# A minibinder against a membrane-anchored ubiquitin-fold protein

The target, a membrane-anchored ubiquitin-fold protein from Streptophytina: MTGNQEQFEIKFRLTDGSDIGPKSFPAATSIATLKESILAQWPKDKENVPRTIKDLKLISAGKILENNKTVGECQSQSPLCDTPGTVTTMHVVVQPPTTDKDKKAANDAAHHKCGCVIL

The starting binder, 67 residues long: SNSDEDIEDLEEAFRILGLYLDKEKIKKILRRYDNPYIRRVMKKFKRGEYDKDDKEFILALYKVAKN

Here is the predicted structure of the unmutated complex.
Amino acid sequence: MTGNQEQFEIKFRLTDGSDIGPKSFPAATSIATLKESILAQWPKDKENVPRTIKDLKLISAGKILENNKTVGECQSQSPLCDTPGTVTTMHVVVQPPTTDKDKKAANDAAHHKCGCVIL
Amino acid sequence: SNSDEDIEDLEEAFRILGLYLDKEKIKKILRRYDNPYIRRVMKKFKRGEYDKDDKEFILALYKVAKN
Repeated sequence: MTGNQEQFEIKFRLTDGSDIGPKSFPAATSIATLKESILAQWPKDKENVPRTIKDLKLISAGKILENNKTVGECQSQSPLCDTPGTVTTMHVVVQPPTTDKDKKAANDAAHHKCGCVIL
Repeated sequence: SNSDEDIEDLEEAFRILGLYLDKEKIKKILRRYDNPYIRRVMKKFKRGEYDKDDKEFILALYKVAKN
């Protein structure tokens, strides 16, 4: 089967050193789709479990990968690995976006320093 | 304290890679991502024994903290 695109073996390294995968993805796979795969396989027994792909950053070769790019586009701009068929490690960082709840919790912590409890 | 040593160790790992983050950003990284793995990686940097994955992990923390 010739397929119209190359397959990439990708291992996702979490910040605690554990891995998700490796798993094979065609070059046309979007970074957003990779993040959905990561969410689906995220170990449930960990702290700070991401809820959506917005909570995740994927980094490979020192670059933050953009959701709207494909694996193939990322390879063309900055090779993910030296040769096809080798396992690519992508680093996964949970970085929750700033939200009203997150900002409110951080602000409450700062206000608590003053001894004032304003919710 | 352990927090001060961890800050210095992470600063050193960044410095080895030619990178700079101010201490407030380093403290934020350690508050959010502190676990035994990051400490093991920092020790590898201190010993000059880091590999490509260790290097890319430190780069990942840097990029997220800058962005």

The site spans the target's strand residues R13, G17, K57, I59, T89, H91, V93 and V94, and loop residues T15, D16, S60–I64, D82 and Q95. The binder covers it with helix 4 and the stretch from Y33 to Y37.

All structures here are computed, and every gain or loss is likewise an estimate rather than a measurement. Each trial alters the incumbent, the leading design at that point.

## Trial 1: F57Y

Introduced into helix 4, F57Y improves predicted binding. The binder's phenylalanine rests against target T15. Tyrosine keeps that contact, hydrogen-bonds to the T15 backbone and reaches target H91, while binder D53 gains a salt bridge to target R13. The hydroxyl probably helps by anchoring a ring that already fits. F57Y is carried forward.

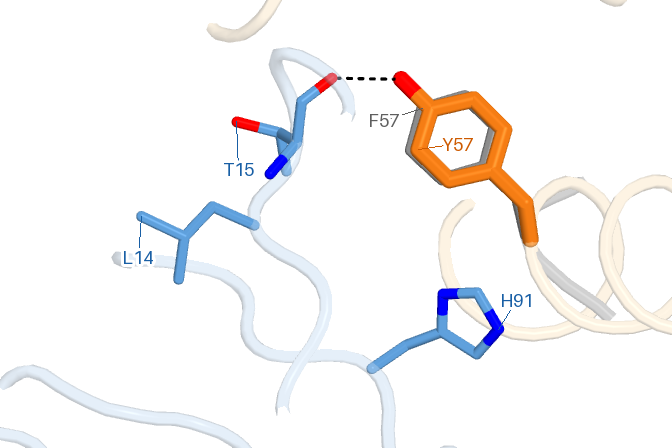
F57Y beside target L14, T15 and H91, with the old side chain gray, the new orange and target residues blue. In every panel, a dashed line is a polar contact in that particular model; only those that persist from model to model count as bonds in the text.

## Trial 2: N35Q/K63E

In brief, the prediction for N35Q/K63E is much worse. In the incumbent, loop residue N35 hydrogen-bonds to the backbone of target T15 and touches D16, while the binder's K63 lies against target G62 and I64. The variant has no reliable bound structure, so the longer amide and reversed charge cannot be judged separately. Neither is kept.

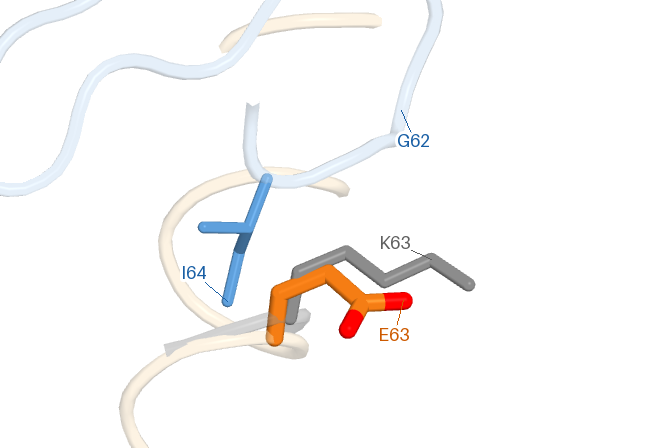
K63E near target G62 and I64.

## Trial 3: A60S

As for A60S, modelled binding falls sharply. Serine occupies alanine's place on helix 4, against target I59 and H91, so the contacts do not explain the loss. Sheltering a hydroxyl from water may carry a cost in this particular background. The incumbent stands.

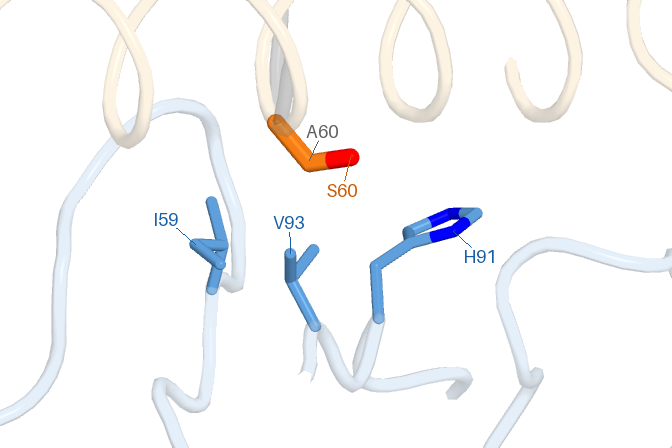
A60S with target I59, H91 and V93.

## Trial 4: R32Y/D53Y

R32Y/D53Y yields a far looser predicted binder. On helix 2, R32 only grazes target N48 and Q95, whereas tyrosine meets P96. On helix 4, Y53 trades the salt bridge with target R13 for contact with T89. Binder Y57 also loses target H91, and V64 stops resting against Q95. The new aromatic contacts apparently fail to repay these losses, and the pair is dropped.

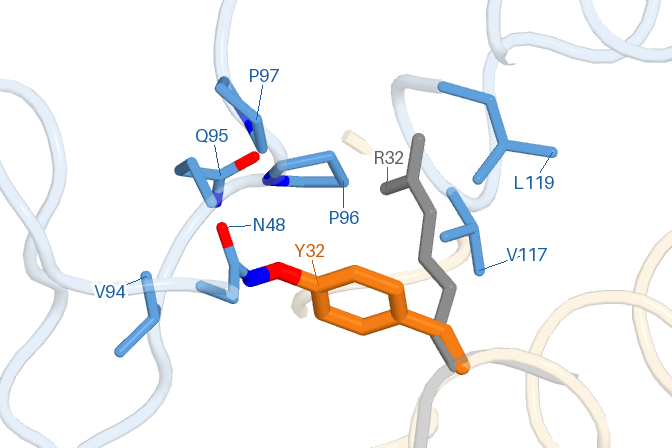
R32Y near target N48, Q95 and P96, with the old binder superimposed on the new pose.

## Trial 5: Y33D/Y37W/K63L

With Y33D/Y37W/K63L, the binder is expected to bind much less tightly. Y33, on helix 2, had covered target T15 and V93 and hydrogen-bonded to the V94 backbone. Y37, on helix 3, had hydrogen-bonded to target R13 and lain along D16 and G17. No dependable pose emerges. Losing both tyrosines is a plausible cause, though no change is isolated, and all are discarded.

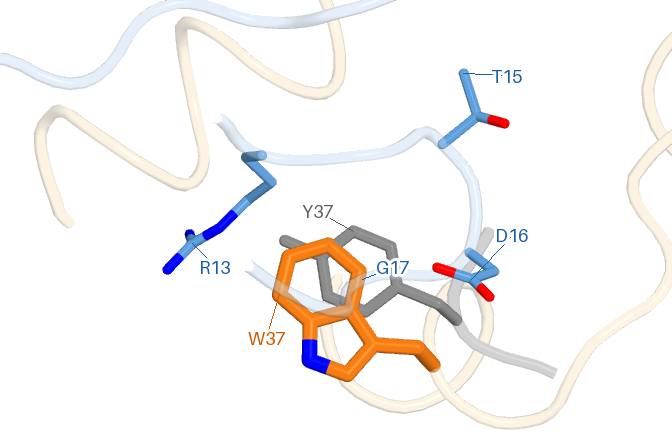
Y37W with target R13, T15, D16 and G17.

## Trial 6: R32F/E56K/N67S

According to the prediction, R32F/E56K/N67S binds far worse than the incumbent. The original contacts are modest: binder R32 brushes target N48 and Q95, E56 on helix 4 skirts A61, T89 and H91, and terminal N67 touches I64. Yet the variant finds no convincing placement and is set aside. Light contact evidently does not guarantee freedom to substitute.

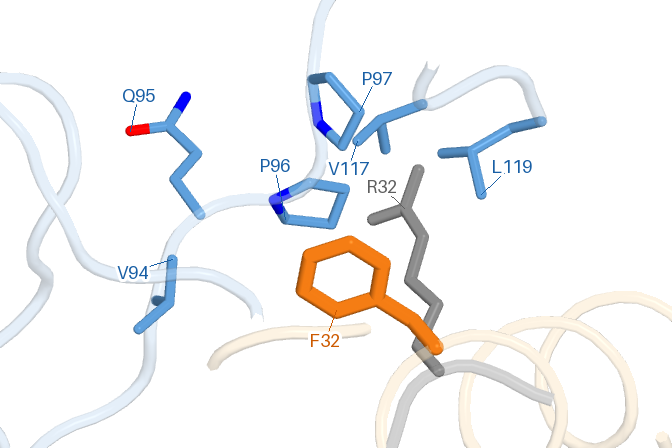
R32F near target V94, Q95, P96 and P97.

## Trial 7: D53T/V64L

Introducing D53T/V64L severely impairs predicted binding. Threonine cannot reproduce D53's salt bridge with target R13, and leucine may crowd the space that binder V64 fills among target K57, V93 and Q95. With the bound geometry uncertain, both explanations are conjecture. The incumbent remains.

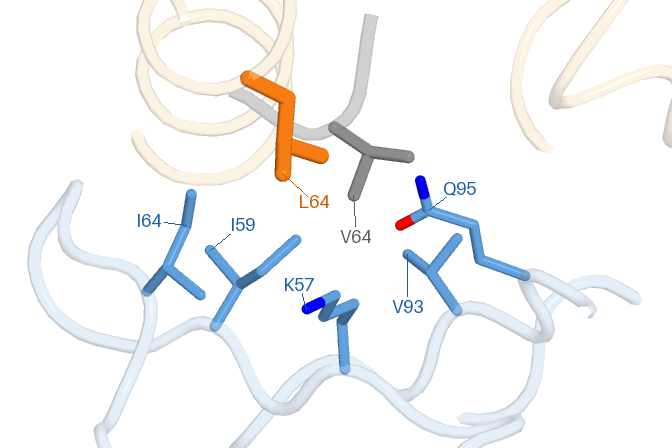
V64L among target K57, I59, I64, V93 and Q95.

## Trial 8: Y20R

In a word, the forecast for Y20R is worse. Neither residue at this binder loop position holds a lasting contact with the target, but the salt bridge from binder D53 to target R13 disappears. Any effect is presumably indirect, perhaps through the binder's own fold. Y20 stays.

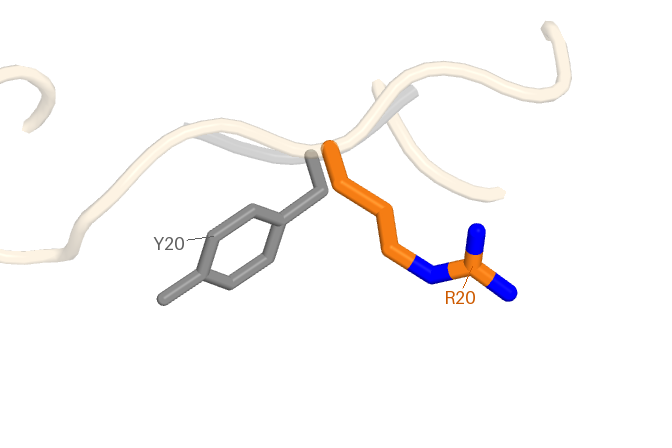
Y20R, with no target residue close enough to be drawn.

## Trial 9: E56L

When it comes to E56L, computed binding gets much worse. The binder's glutamate only skims target A61, T89 and H91, while leucine settles against A61. Closer nonpolar contact does not pay here, which suggests that the carboxylate contributes something the contacts do not reveal. The change is rejected.

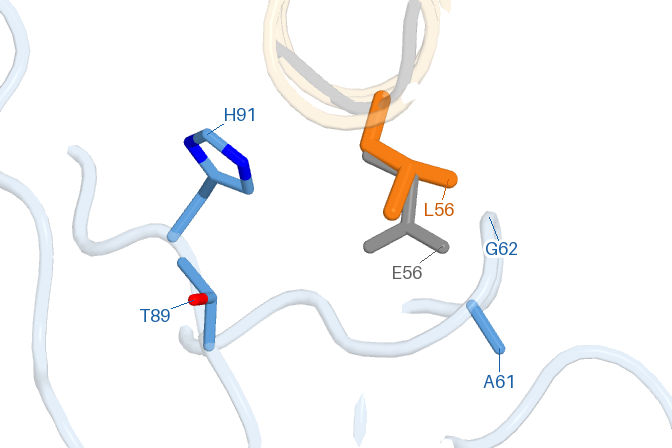
E56L with target A61, G62, T89 and H91.

## Trial 10: A60F/K63L

Applied to helix 4, A60F/K63L gives a much looser binder in the model. Alanine had sat against target I59 and H91, and lysine against target G62 and I64. No credible complex results. A phenyl ring may not fit where a methyl group did, but the changes are not tested apart. Both are dropped.

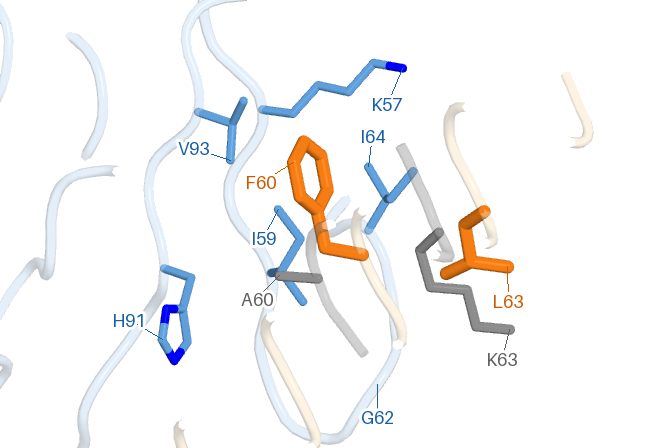
A60F/K63L facing target I59, G62, I64 and H91.

## Trial 11: E56I

With E56I, binding is expected to be far weaker. Glutamate's light contacts with target A61, T89 and H91 give way to an unresolved pose. Isoleucine, like leucine, removes the charge, and its β-branch also suits a helix less well. E56 is retained.

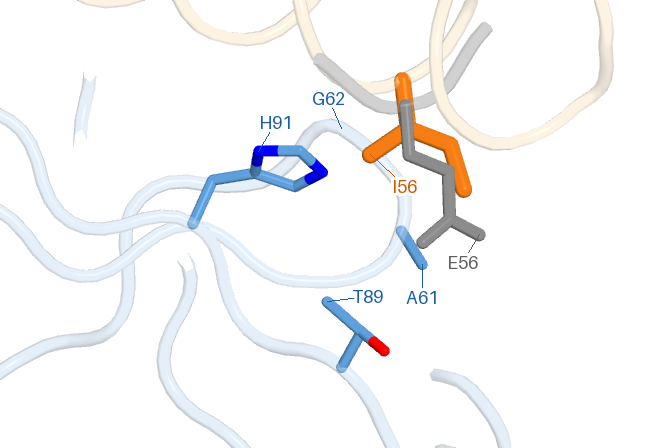
E56I with target A61, G62, T89 and H91.

## Trial 12: D53Q/L59H

The D53Q/L59H variant is predicted to bind much worse than the incumbent. Binder Q53 replaces the salt bridge with hydrogen bonds to target R13 and T89. Further along helix 4, histidine scarcely reaches target G62, which leucine had covered. Either the lost charge pairing or the looser packing could be responsible, and neither change is kept.

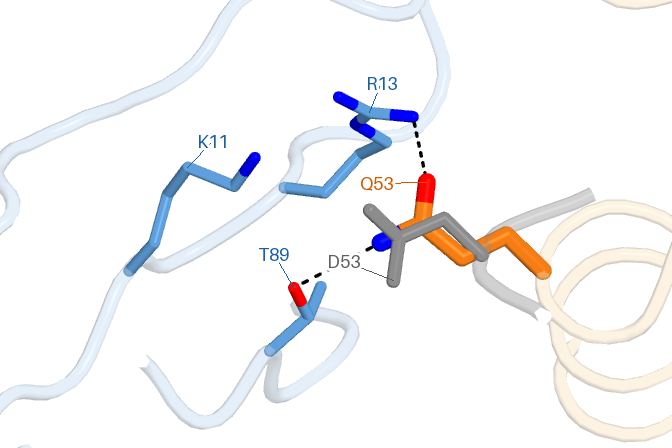
D53Q near target K11, R13 and T89.

## Trial 13: E56Q

Placed in this binder, E56Q greatly impairs modelled binding. Glutamine, like leucine, rests against target A61. Because it nearly matches glutamate in shape and remains polar, the result points to the negative charge as important, although no salt bridge is seen. The incumbent holds.

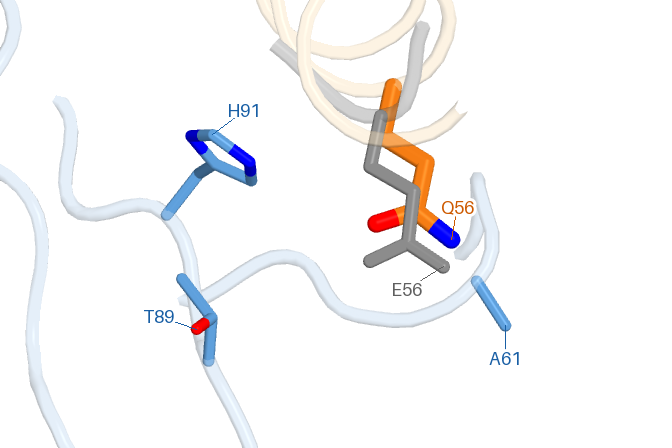
E56Q with target A61, T89 and H91.

## Trial 14: K28R/N35S

Summed up in a word, the prediction for K28R/N35S is better. Position 28, on helix 2, stays clear of the target as either residue. Binder S35 keeps contact with target D16 but gives up the hydrogen bond to the T15 backbone, and binder D53's salt bridge to target R13 also goes. The contacts do not account for the gain, but they suggest neither bond is indispensable. Both changes enter the incumbent.

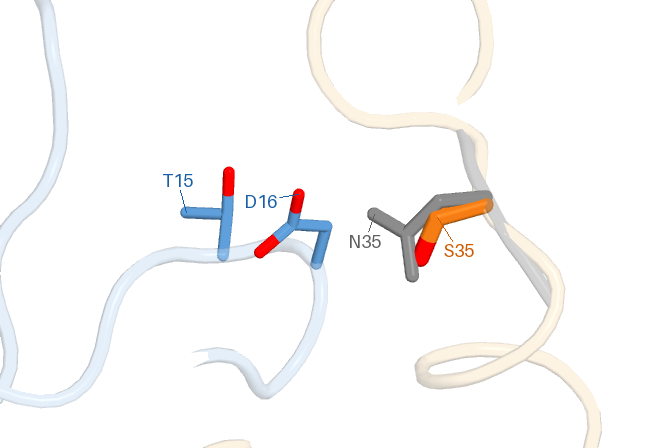
N35S beside target T15 and D16, with the old binder superimposed on the new pose.

## Trial 15: Y33M/E56D/Y57F

Turning to Y33M/E56D/Y57F, predicted binding drops steeply. Binder M33 keeps target T15 but loses V93 and the hydrogen bond to V94. F57 still touches target T15 and H91 but cannot bond to the backbone, and D56 remains as marginal a contact as E56. Binder V64's backbone bond to target Q95 also breaks. The loss of these polar anchors is a likely cause, and the set is discarded.

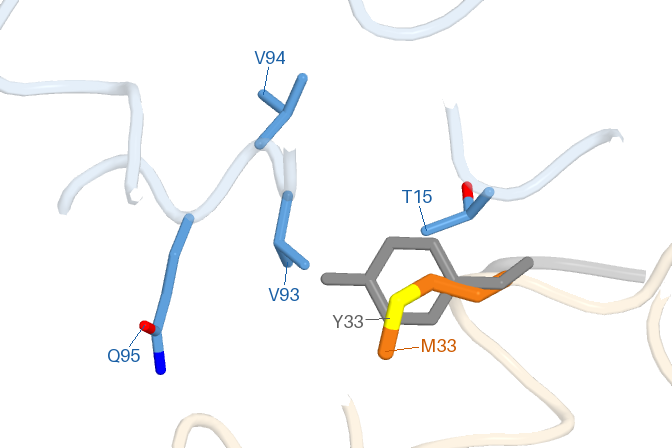
Y33M with target T15, V93, V94 and Q95.

## Trial 16: A60S/K63L/N67Q

A60S/K63L/N67Q yields a tighter predicted binder. Binder S60 still meets target I59 and H91, while L63 spreads across target G62, K63 and I64. Binder Q67 hydrogen-bonds to target K57 and rests on I64, both of which asparagine had only grazed. Elsewhere, binder E56 now bonds to the target's G62 backbone, and Y37 loses its packing against R13.

Leucine removes a positive charge near a target lysine, and glutamine adds reach. These may outweigh a cost from A60S, which fared badly alone, or the new surroundings may suit serine. All three changes are carried forward.

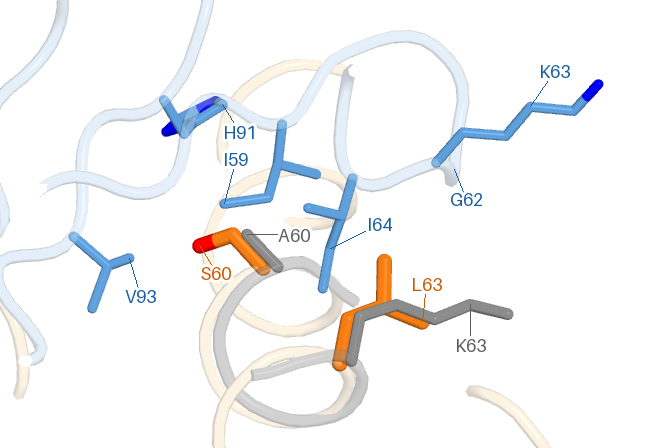
K63L and A60S facing target I59, G62, K63, I64 and H91.

## Trial 17: S35T/E56D

With S35T/E56D, much weaker binding is expected. Binder T35 touches target D16 as serine did. The shorter D56 contacts target H91 but loses the bond to the G62 backbone. Binder L59 also leaves target G62, and V64 loses its backbone bond to Q95. Reach may matter alongside charge at position 56, though threonine could share the blame. The incumbent is unchanged.

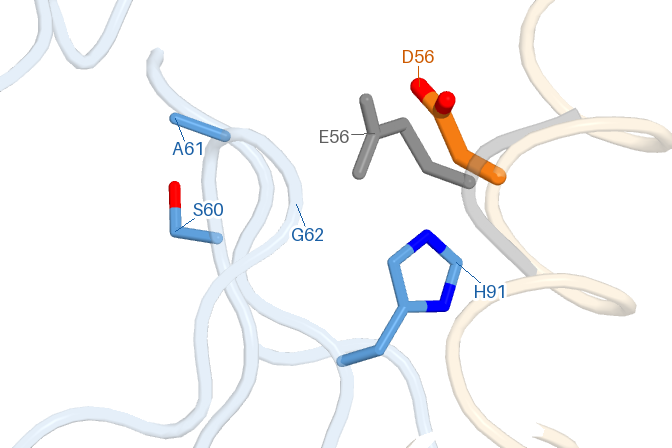
E56D with target S60, A61, G62 and H91.

## Trial 18: S60N/L61D

By the prediction, S60N/L61D binds far worse than the incumbent. Binder N60 still meets target I59 and H91, while D61 loses leucine's faint contact with T15. Binder Y37 regains packing against target R13 and E56 bonds to the A61 backbone, but Y33 releases V93 and V94, and L59 releases G62. Added bulk or a new charge on helix 4 may shift the whole binder. The pair is rejected.

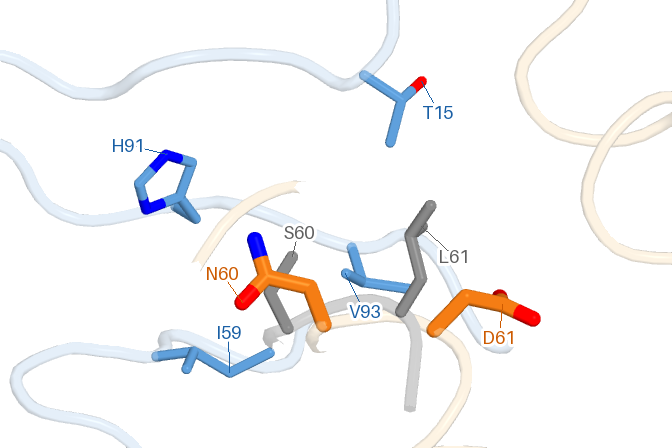
S60N/L61D near target T15, I59, H91 and V93.

## Trial 19: V64F

Introduced alone, V64F strongly impairs predicted binding. Phenylalanine keeps target V93 and Q95 but loses K57 and the backbone bond to Q95, and binder L59 lifts off target G62. The ring probably props helix 4 away from the surface, consistent with the poor result for the leucine-containing variant. V64 stays.

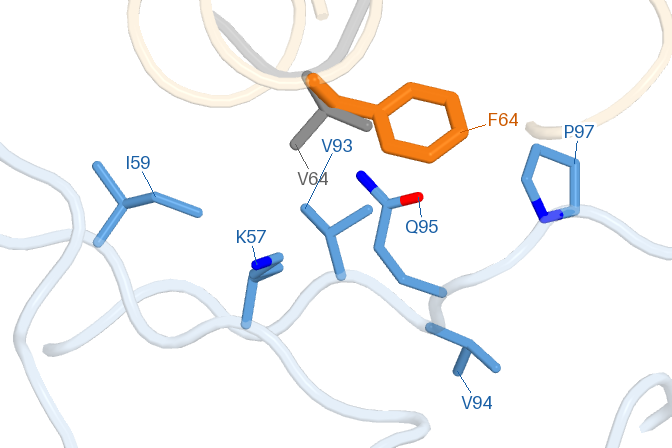
V64F among target K57, I59, V93 and Q95.

## What the target wants

The best design comes from trial 16 and carries K28R/N35S/F57Y/A60S/K63L/N67Q. It is predicted to bind far better than the start, with a confidently modelled interface.

Its sequence: SNSDEDIEDLEEAFRILGLYLDKEKIKRILRRYDSPYIRRVMKKFKRGEYDKDDKEYILSLYLVAKQ

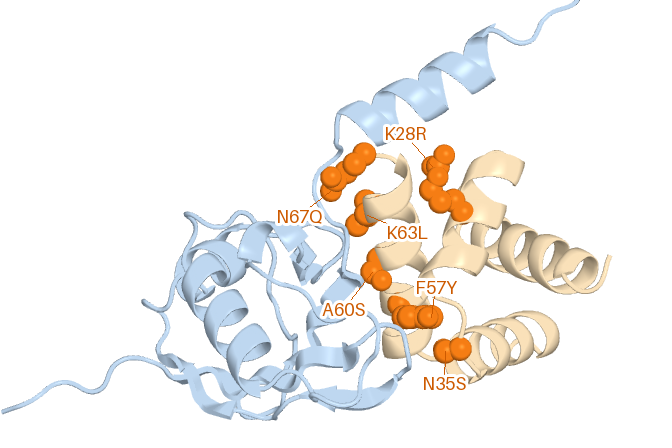
The final complex, with the target pale blue, the binder pale orange and side chains that differ from the start as orange spheres.

The predictions favor tyrosines that combine packing with hydrogen bonding: binder Y33 at target V93 and V94, Y37 at R13, and Y57 at T15. Only Y57's advantage is shown in isolation. Serine at binder position 35 suffices beside target D16.

Along helix 4, they favor glutamate at 56, a small residue at 60 against target I59 and H91, and compact valine at 64. Leucines at 59 and 63 cover the target loop around G62, and glutamine at 67 reaches target K57, although L63 and Q67 succeed only as part of a combination.

The models argue against neutralizing or shortening binder E56, enlarging positions 60 and 64, stripping away the tyrosines, or putting arginine at the remote position 20. Above all, they favor a close fit that preserves hydrogen bonds to the target's backbone over bulk added for extra contact.